Antibody Fv design against a biphenyl dioxygenase ferredoxin

The target is the ferredoxin subunit of a bacterial biphenyl dioxygenase.

Target sequence: MSERQRVCAIEDVPPGKAGEFVVDDRIVAIYNVDGKFFALDGVCPHAGGPLGKGHLMGTRITCPWHGWQFDVTTGRHCLTPNIEQQRFEVTVEGDDVFVELS

Starting Fv: VH: QVQLQQSGPRLVRPSQTLSLTCAISGDSVTNEGAQWSWIRQSPSRGLEWLGRTQWLGEWVNDYAVSVKSRITVNPDTSRNQFTLQLNSVTPEDTALYYCARIDYEDLGESDILFEYWGQGTLVTVSS VL: QSALTQPASVSGSPGQSITISCTGTSSDIVYLSFANWYQQHPDKAPKVLLYEASKRPSGVSSRFSGSKSGNTASLTISGLQAEDQADYHCSSNSRVYGLVFGGGTKLTVL

In silico complex, binder last:
């Protein structure tokens, strides 16, 4: 049985924004794309940069350290698609955002 | 060939605002592969990054914690330049100020083409 | 009190090899594999020598090499020459402080 973990309130990540959160000793990035929530592992695979503190434009997140860009809906690097960041399944219940850490 | 040319006053009074300009030739301030930065150097603190502006479809700024309450870095696309504004200066802000294009390329391009610094401006903050 | 610690000075004779260390003092700088190194001669702007710990830009001599181990990046200058006398700075990113420089190392060629 997959275990859901509460990450934040929906208001903690406004539309068009990203947030960084610690859930069960993992850094999780939450993205709000026009009211839909997505989650990636918050640690950039390049140099460990904070993907949850980057700049979100549409579905593209830019790491603030070295400018690596990922599609938050797929977790894939925008230029080199065989590079893939782990995604987490997101559910919203009431005002709360949950992720499944598989 | 990219060149960065600085201008601005060399003497500023305490409590005033320090304003410096960095004019860009051979590149555009809207180049998405570039971060337009201000860095200063003093004998007591060495090199200090102060902040940057970057175009990512909109302007994104990031400032060093030590100056965050006093600093603004502004792009000017019409003049192809960017400026430093540091408010409420004290003698501790006396330093050699550089503008620079600092570039953190992605995996697809491993060559960091980042040897572009302005000539430096020594700014003295004194009565 | 930089988050990156460098020795204040090192010295060597022409033809020798010397190494300058750069050590992260905070947990948010643990991945120095992306450290940069700069050379700065008197009255000149810094010049990039190495990026990503060990990569050289075009035009930088192969006498300059870099490595990392744990929380320390190292710059090695082989075949030391008089013109190598300069200040050397490392930099990396901090989650807390942004871009951070070490305190700098003065290299004296004897």
């Amino acid at each position: 049985m997959s275990e859901r973990q509460r990450v934040c309130a929906i208001e903690d990540v406004p539309p068009g924004k990203a947030g960084e959160f610690v859930v069960d000793d993992r850094i999780v990035a939450i993205y709000n794309v026009d009211g839909k929530f997505f989650a990636l592992d918050g640690v950039c695979p390049h140099a460990g940069g904070p993907l949850g503190k980057g700049h979100l434009m549409g579905t593209r997140i830019t790491c603030p350290w070295h400018g690596w860009q990922f599609d938050v809906t797929t977790g894939r690097h925008c230029l080199t698609p065989n590079i893939e960041q782990q995604r987490f399944e997101v559910t919203v219940e009431g005002d709360d955002v949950f992720v499944e850490l598989s | 060939q990219v060149q960065l040319q600085q201008s601005g006053p060399r003497l500023v009074r305490p409590s005033q605002t320090l304003s410096l300009t960095c004019a860009i030739s051979g590149d555009s301030v809207t180049n998405e592969g570039a971060q337009w930065s201000w860095i200063r150097q003093s004998p007591s603190r060495g090199l200090e990054w102060l902040g940057r502006t970057q175009w990512l479809g909109e302007w994104v700024n990031d400032y060093a914690v030590s100056v965050k309450s006093r600093i603004t870095v502004n792009p000017d696309t019409s003049r192809n330049q960017f400026t430093l504004q540091l408010n409420s200066v004290t003698p501790e802000d006396t330093a050699l100020y550089y503008c620079a294009r600092i570039d953190y390329e992605d995996l697809g391009e491993s060559d960091i083409l980042f040897e572009y610094w302005g000539q430096g401006t020594l700014v003295t903050v004194s009565s | 009190q930089s988050a990156l610690t460098q020795p204040a000075s090192v010295s060597g004779s022409p033809g020798q090899s010397i190494t300058i260390s750069c050590t992260g003092t905070s947990s948010d700088i643990v991945y120095l594999s992306f450290a940069n190194w700069y050379q700065q001669h008197p009255d000149k702007a810094p010049k990039v020598l190495l990026y990503e710990a060990s990569k050289r830009p075009s035009g930088v001599s192969s006498r300059f090499s870099g490595s990392k181990s744990g929380n320390t990046a190292s710059l090695t200058i082989s075949g030391l020459q008089a013109e190598d006398q300069a200040d050397y700075h490392c930099s990396s990113n901090s989650r807390v402080y942004g871009l951070v420089f070490g305190g700098g190392t003065k290299l004296t060629v004897l």

The site spans strands and loops, with an aromatic patch around target H46, W65, H66 and W68, a strand surface at H55 and T62, and the acidic E20. Binder residues are marked HC (heavy chain) or LC (light chain), and unmarked residues are the target's. Numbering is sequential along each chain.

All structures and binding outcomes here are computed predictions, not measurements. Each design adds swaps to the template, the best design so far.

1. Q: HC G57 grazes M57, and HC D106 rests on W68. Do HC G57W and HC D106F make a stronger or a weaker binder than the template? A: A weaker one, as predicted. Neither new ring can be placed reliably, so the cause is unclear.

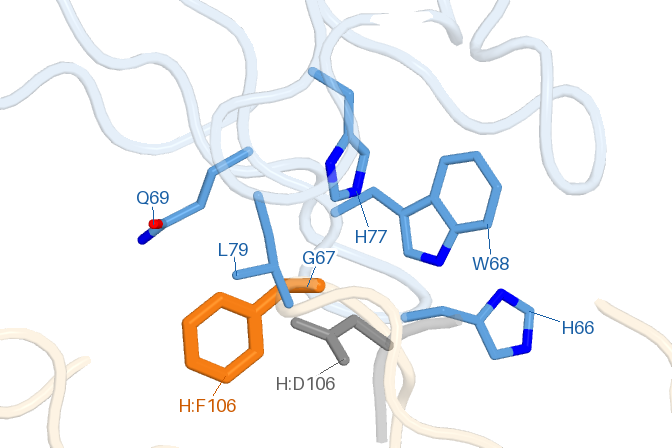
HC D106F near target W68 and H77, with the old side chain gray, the new one orange and the target blue. Here and below, any dashes link polar atoms that lie close in one sampled model; the text follows the consensus of the predictions, so the two can differ.

2. Q: HC L107 lies against W68, while LC R95 forms a salt bridge with E20 and touches P50 and W65. Do HC L107N and LC R95K improve affinity? A: No, predicted affinity drops sharply, and no dependable pose emerges. Asparagine may cover tryptophan poorly, and lysine keeps the charge but lacks arginine's flat hydrogen-bonding group.

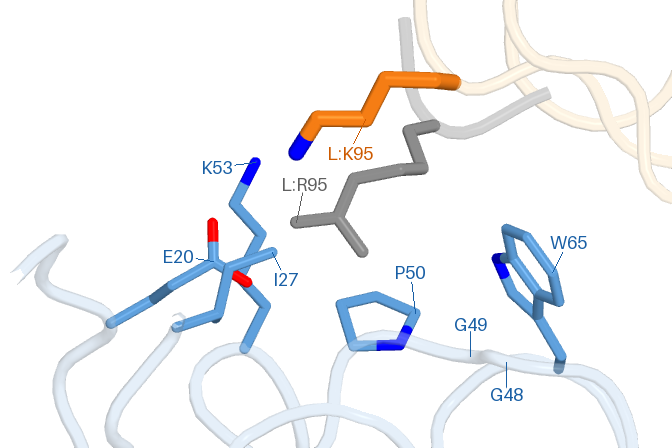
LC R95K overlaid on the template's pose, near target E20, P50 and W65.

3. Q: LC F34 contacts H46 and A47, and LC N93 contacts W65. In what direction, if any, do LC F34I and LC N93S move binding? A: Steeply downward in the prediction. The placement is uncertain, but two smaller side chains could leave gaps against these target loops.

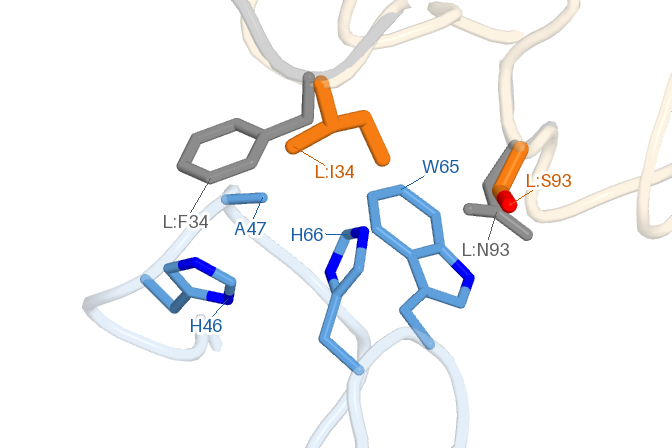
LC F34I and LC N93S overlaid on the template's pose, near target H46, A47 and W65.

4. Q: HC I112 in CDR-H3 has no lasting target contact, and LC N93 in CDR-L3 leans on W65. How do HC I112P and LC N93Y change the interaction? A: They are predicted to strengthen it, and both enter the template. LC Y93 hydrogen-bonds to the W65 backbone and lies against W65 and H66, while HC P112 stays clear of the target. A ring with a hydroxyl plausibly suits this aromatic loop, though the proline may also help by shaping CDR-H3.

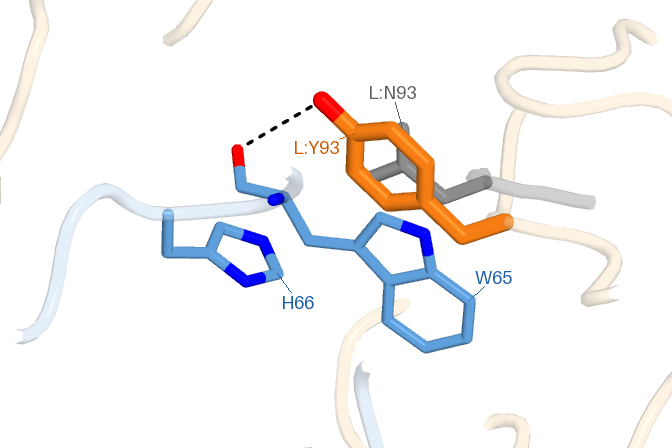
LC N93Y beside target W65 and H66.

5. Q: HC L107 now touches W68 and H77, and LC Y93 holds W65 and H66. Is the design with HC L107I and LC Y93L a stronger or a weaker binder? A: A weaker one, by computation. HC I107 keeps both partners, but LC L93 retains only the packing against W65. The lost hydrogen bond and H66 contact are the likelier cause, although the swaps are not separated.

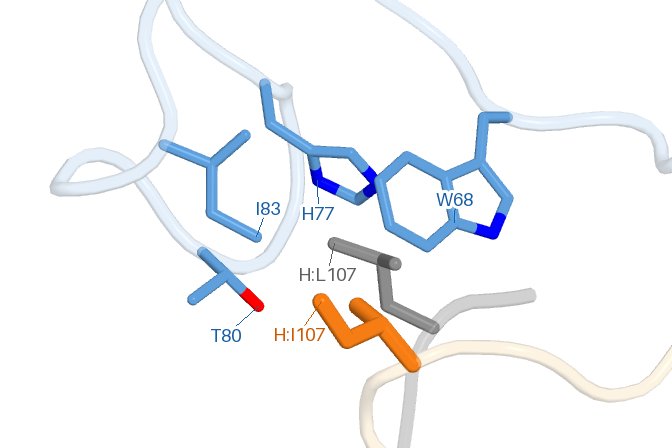
HC L107I beside target W68 and H77.

6. Q: LC F34 sits against H46 and A47, and LC E52 just reaches H46. Does affinity improve with LC F34R and LC E52V? A: No, it is predicted to fall greatly. With no trustworthy pose, one can only infer that the H46 loop may prefer a ring and an acid to a more positive surface.

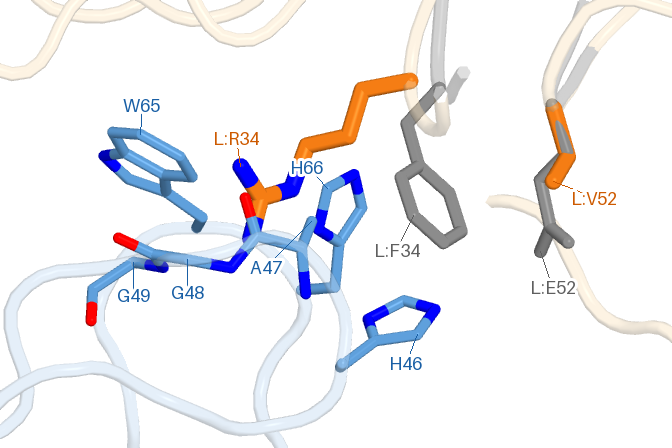
LC F34R and LC E52V overlaid on the template's pose, near target H46 and A47.

7. Q: HC V60 rests on H55, and LC S94 brushes W65. Which way, if at all, do HC V60H and LC S94F move binding? A: Far downward, as modelled. The new contacts are uncertain, but both swaps put rings in place of small side chains, so crowding is possible.

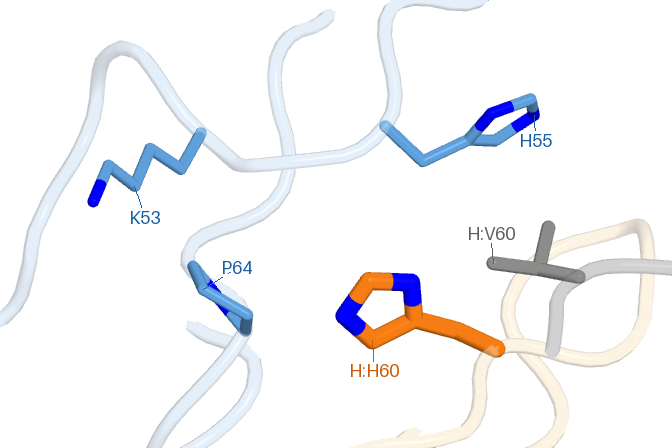
HC V60H near target K53, H55 and P64.

8. Q: HC G57 skims M57, while LC R95 pairs with E20, hydrogen-bonds to the G48 backbone and touches P50 and W65. What do HC G57F and LC R95E do to the interaction? A: They are expected to weaken it severely. No firm pose results, but glutamate would probably repel E20, and losing the flexible glycine could also strain CDR-H2.

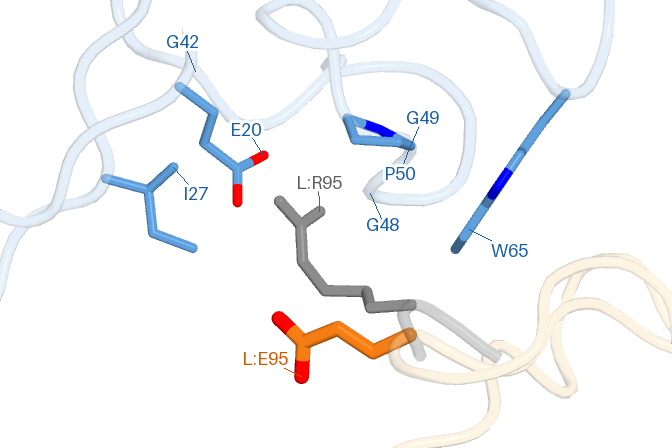
LC R95E overlaid on the template's pose, near target E20, G48 and P50.

9. Q: HC G57 lies at the edge of M57, and LC Y93 engages W65 and H66. Do HC G57W and LC Y93G give a stronger binder or a weaker one? A: A much weaker one in the prediction, with no settled placement. Glycine can supply neither tyrosine's ring nor its hydroxyl, which probably adds to any cost of the bulky tryptophan.

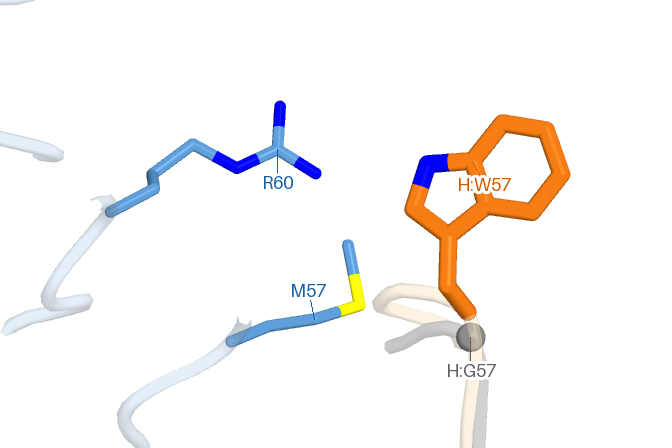
HC G57W near target M57 and R60.

10. Q: HC E58 and HC V60 both touch H55, the glutamate also through a hydrogen bond. Can HC E58Y and HC V60N raise affinity? A: No, computed affinity drops heavily. The pose is doubtful, but the pair may remove both a polar partner and a nonpolar support from the histidine.

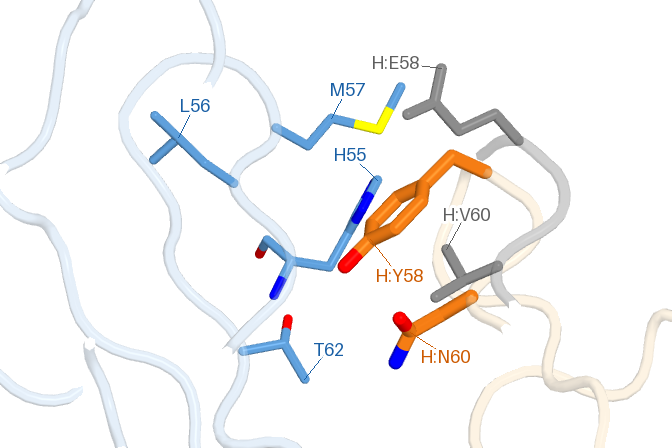
HC E58Y and HC V60N overlaid on the template's pose, near target H55 and T62.

11. Q: HC L107 meets W68 and H77, LC F34 meets H46 and A47, and LC R95 reaches E20, G48, P50 and W65. In what direction do HC L107K, LC F34H and LC R95T take binding? A: Sharply downward, by prediction, leaving the contacts unresolved. Threonine cannot form the salt bridge, and the other swaps make hydrophobic contacts more polar, so any of them could contribute.

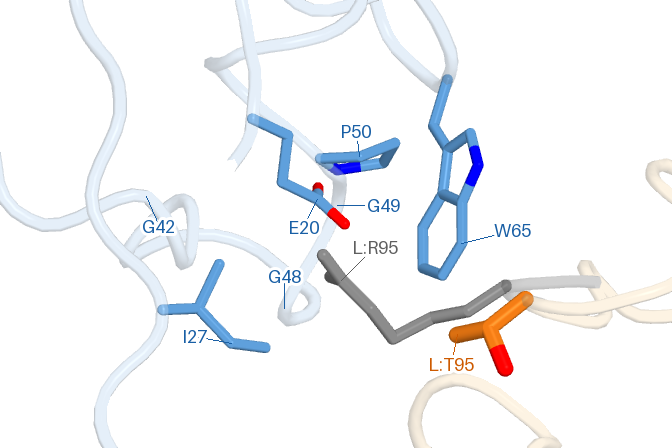
LC R95T overlaid on the template's pose, near target E20, P50 and W65.

12. Q: HC Y104 now only grazes G67, HC L107 lies on W68 and H77, and LC S94 skims W65. How do HC Y104N, HC L107I and LC S94R alter the interaction? A: They are predicted to weaken it greatly, and no reliable pose remains. Since HC I107 keeps its contacts in design 5, suspicion falls more on the lost ring or the long, positive arginine.

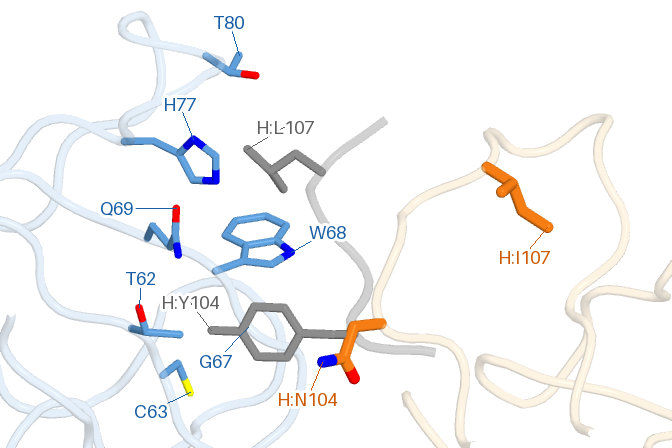
HC L107I and HC Y104N overlaid on the template's pose, near target G67, W68 and H77.

13. Q: HC R52 hydrogen-bonds to the P64 backbone, HC L56 contacts H55 and T62, and LC E52 brushes H46. Is the binder stronger or weaker with HC R52I, HC L56I and LC E52D? A: Far weaker, as computed, with an uncertain placement. Isoleucine cannot replace arginine's hydrogen bond, a likely cost, although the two conservative swaps may matter too.

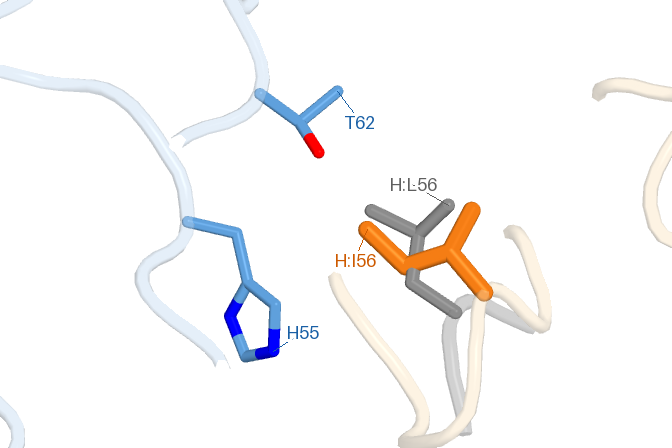
HC L56I overlaid on the template's pose, near target H55 and T62.

14. Q: Neither HC E109 in CDR-H3 nor LC V30 in CDR-L1 touches the target consistently. Do HC E109L and LC V30R improve affinity? A: Yes, predicted affinity improves, and both join the template. Neither new residue makes a steady contact, so contacts do not explain the gain. A change in loop shape or overall charge may be involved.

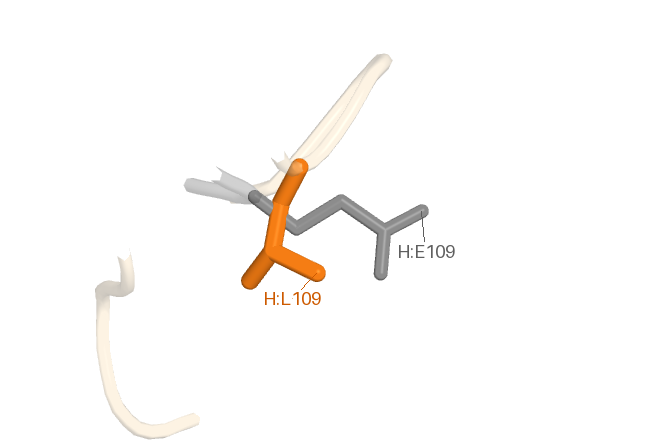
HC E109L, with no target residue close enough to draw.

15. Q: HC D103 and HC F114 in CDR-H3 lack stable target contacts, and LC S94 just reaches W65. Which way do HC D103G, HC F114K and LC S94D move binding? A: Upward in the prediction, and the template takes all three. The two HC positions remain off the target and LC D94 still only grazes W65, but the pose shifts. HC L107 gains contact with G67, HC G108 forms a backbone-to-backbone hydrogen bond with G67, and HC S110 hydrogen-bonds to W68, while LC F34 leaves H46. The benefit seems indirect, perhaps from CDR-H3 settling against the target strand.

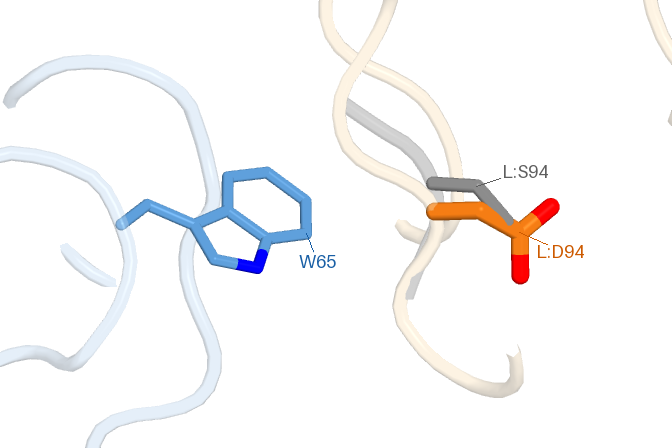
LC S94D beside target W65.

16. Q: HC G57 still skims M57, and HC V60 rests on H55. How do HC G57L and HC V60I affect the interaction? A: They are predicted to weaken it greatly. The pose moves, leaving HC L57 scarcely touching R60 and HC I60 scarcely touching H55. HC L109 gains W68, but HC L56 loses H55, HC L107 loses Q69, and HC G108 loses its bond to G67. Extra bulk in CDR-H2 may dislodge both loops.

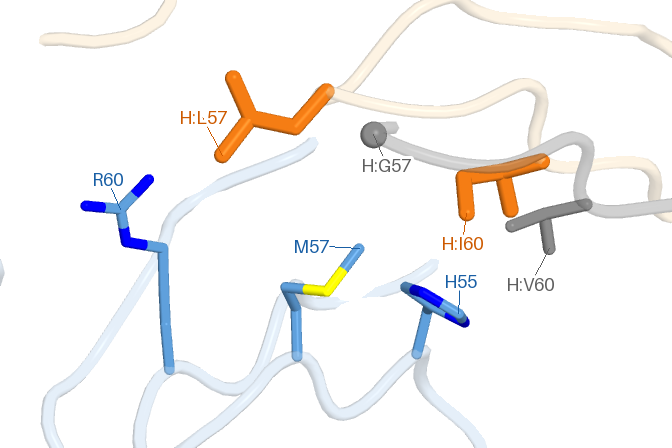
HC V60I and HC G57L near target H55, M57 and R60.

17. Q: HC R52 hydrogen-bonds to the P64 backbone, and LC E52 now hydrogen-bonds to H46. Do HC R52W and LC E52L make a stronger or a weaker binder? A: A much weaker one, as modelled. No pose is convincing, but these hydrophobic replacements probably forfeit both hydrogen bonds.

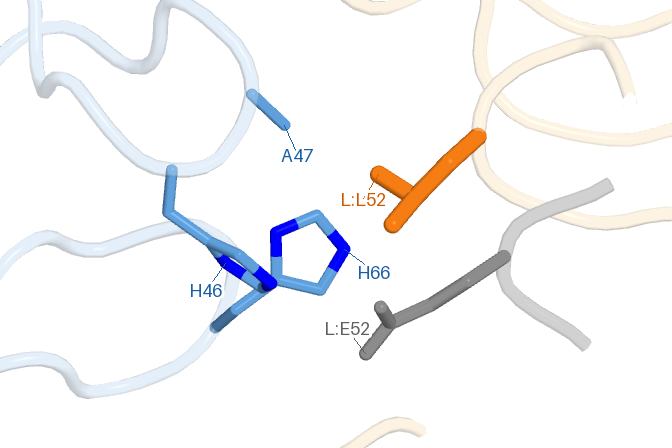
LC E52L near target H46, A47 and H66.

The best overall is design 15, predicted to bind far better than the starting Fv, with a confidently modelled interface. It carries HC D103G, HC E109L, HC I112P, HC F114K, LC V30R, LC N93Y and LC S94D.

Final Fv: VH: QVQLQQSGPRLVRPSQTLSLTCAISGDSVTNEGAQWSWIRQSPSRGLEWLGRTQWLGEWVNDYAVSVKSRITVNPDTSRNQFTLQLNSVTPEDTALYYCARIGYEDLGLSDPLKEYWGQGTLVTVSS VL: QSALTQPASVSGSPGQSITISCTGTSSDIRYLSFANWYQQHPDKAPKVLLYEASKRPSGVSSRFSGSKSGNTASLTISGLQAEDQADYHCSSYDRVYGLVFGGGTKLTVL

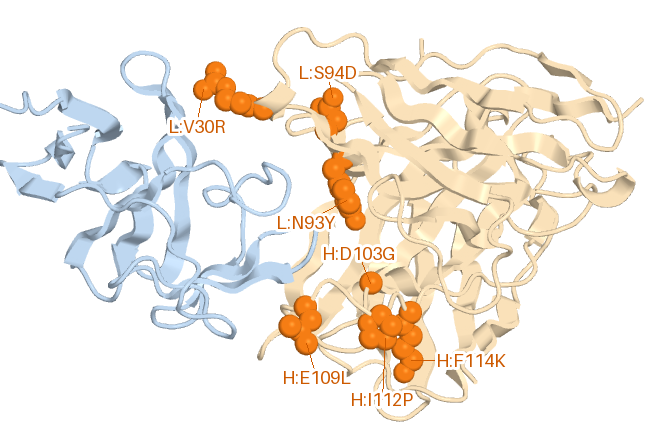
The final complex, with the target pale blue, the binder pale orange and side chains that differ from the start as orange spheres.

What does this target want from a binder? The swaps always come in groups, so preferences at single positions are inferred. On the light chain, the predictions favor a hydrogen-bonding aromatic, LC Y93, against W65 and H66, and an arginine, LC R95, that reaches both E20 and the G48 backbone. They also favor keeping LC E52 as a polar partner for H46, along with the ring of LC F34.

On the heavy chain, they favor a hydrogen-bond donor, HC R52, for the P64 backbone, and nonpolar HC L56 and HC V60 with acidic HC E58 around H55. In CDR-H3, hydrophobic HC L107 covers G67 and Q69, HC L109 meets L79, and the small HC G108 and HC S110 hydrogen-bond to G67 and W68.

The predictions disfavor designs that add bulk at HC G57, HC V60 or LC position 94, make HC L107 polar, or remove the salt bridge or established hydrogen bonds. They favor keeping those anchors while varying nearby loop positions that make little direct contact.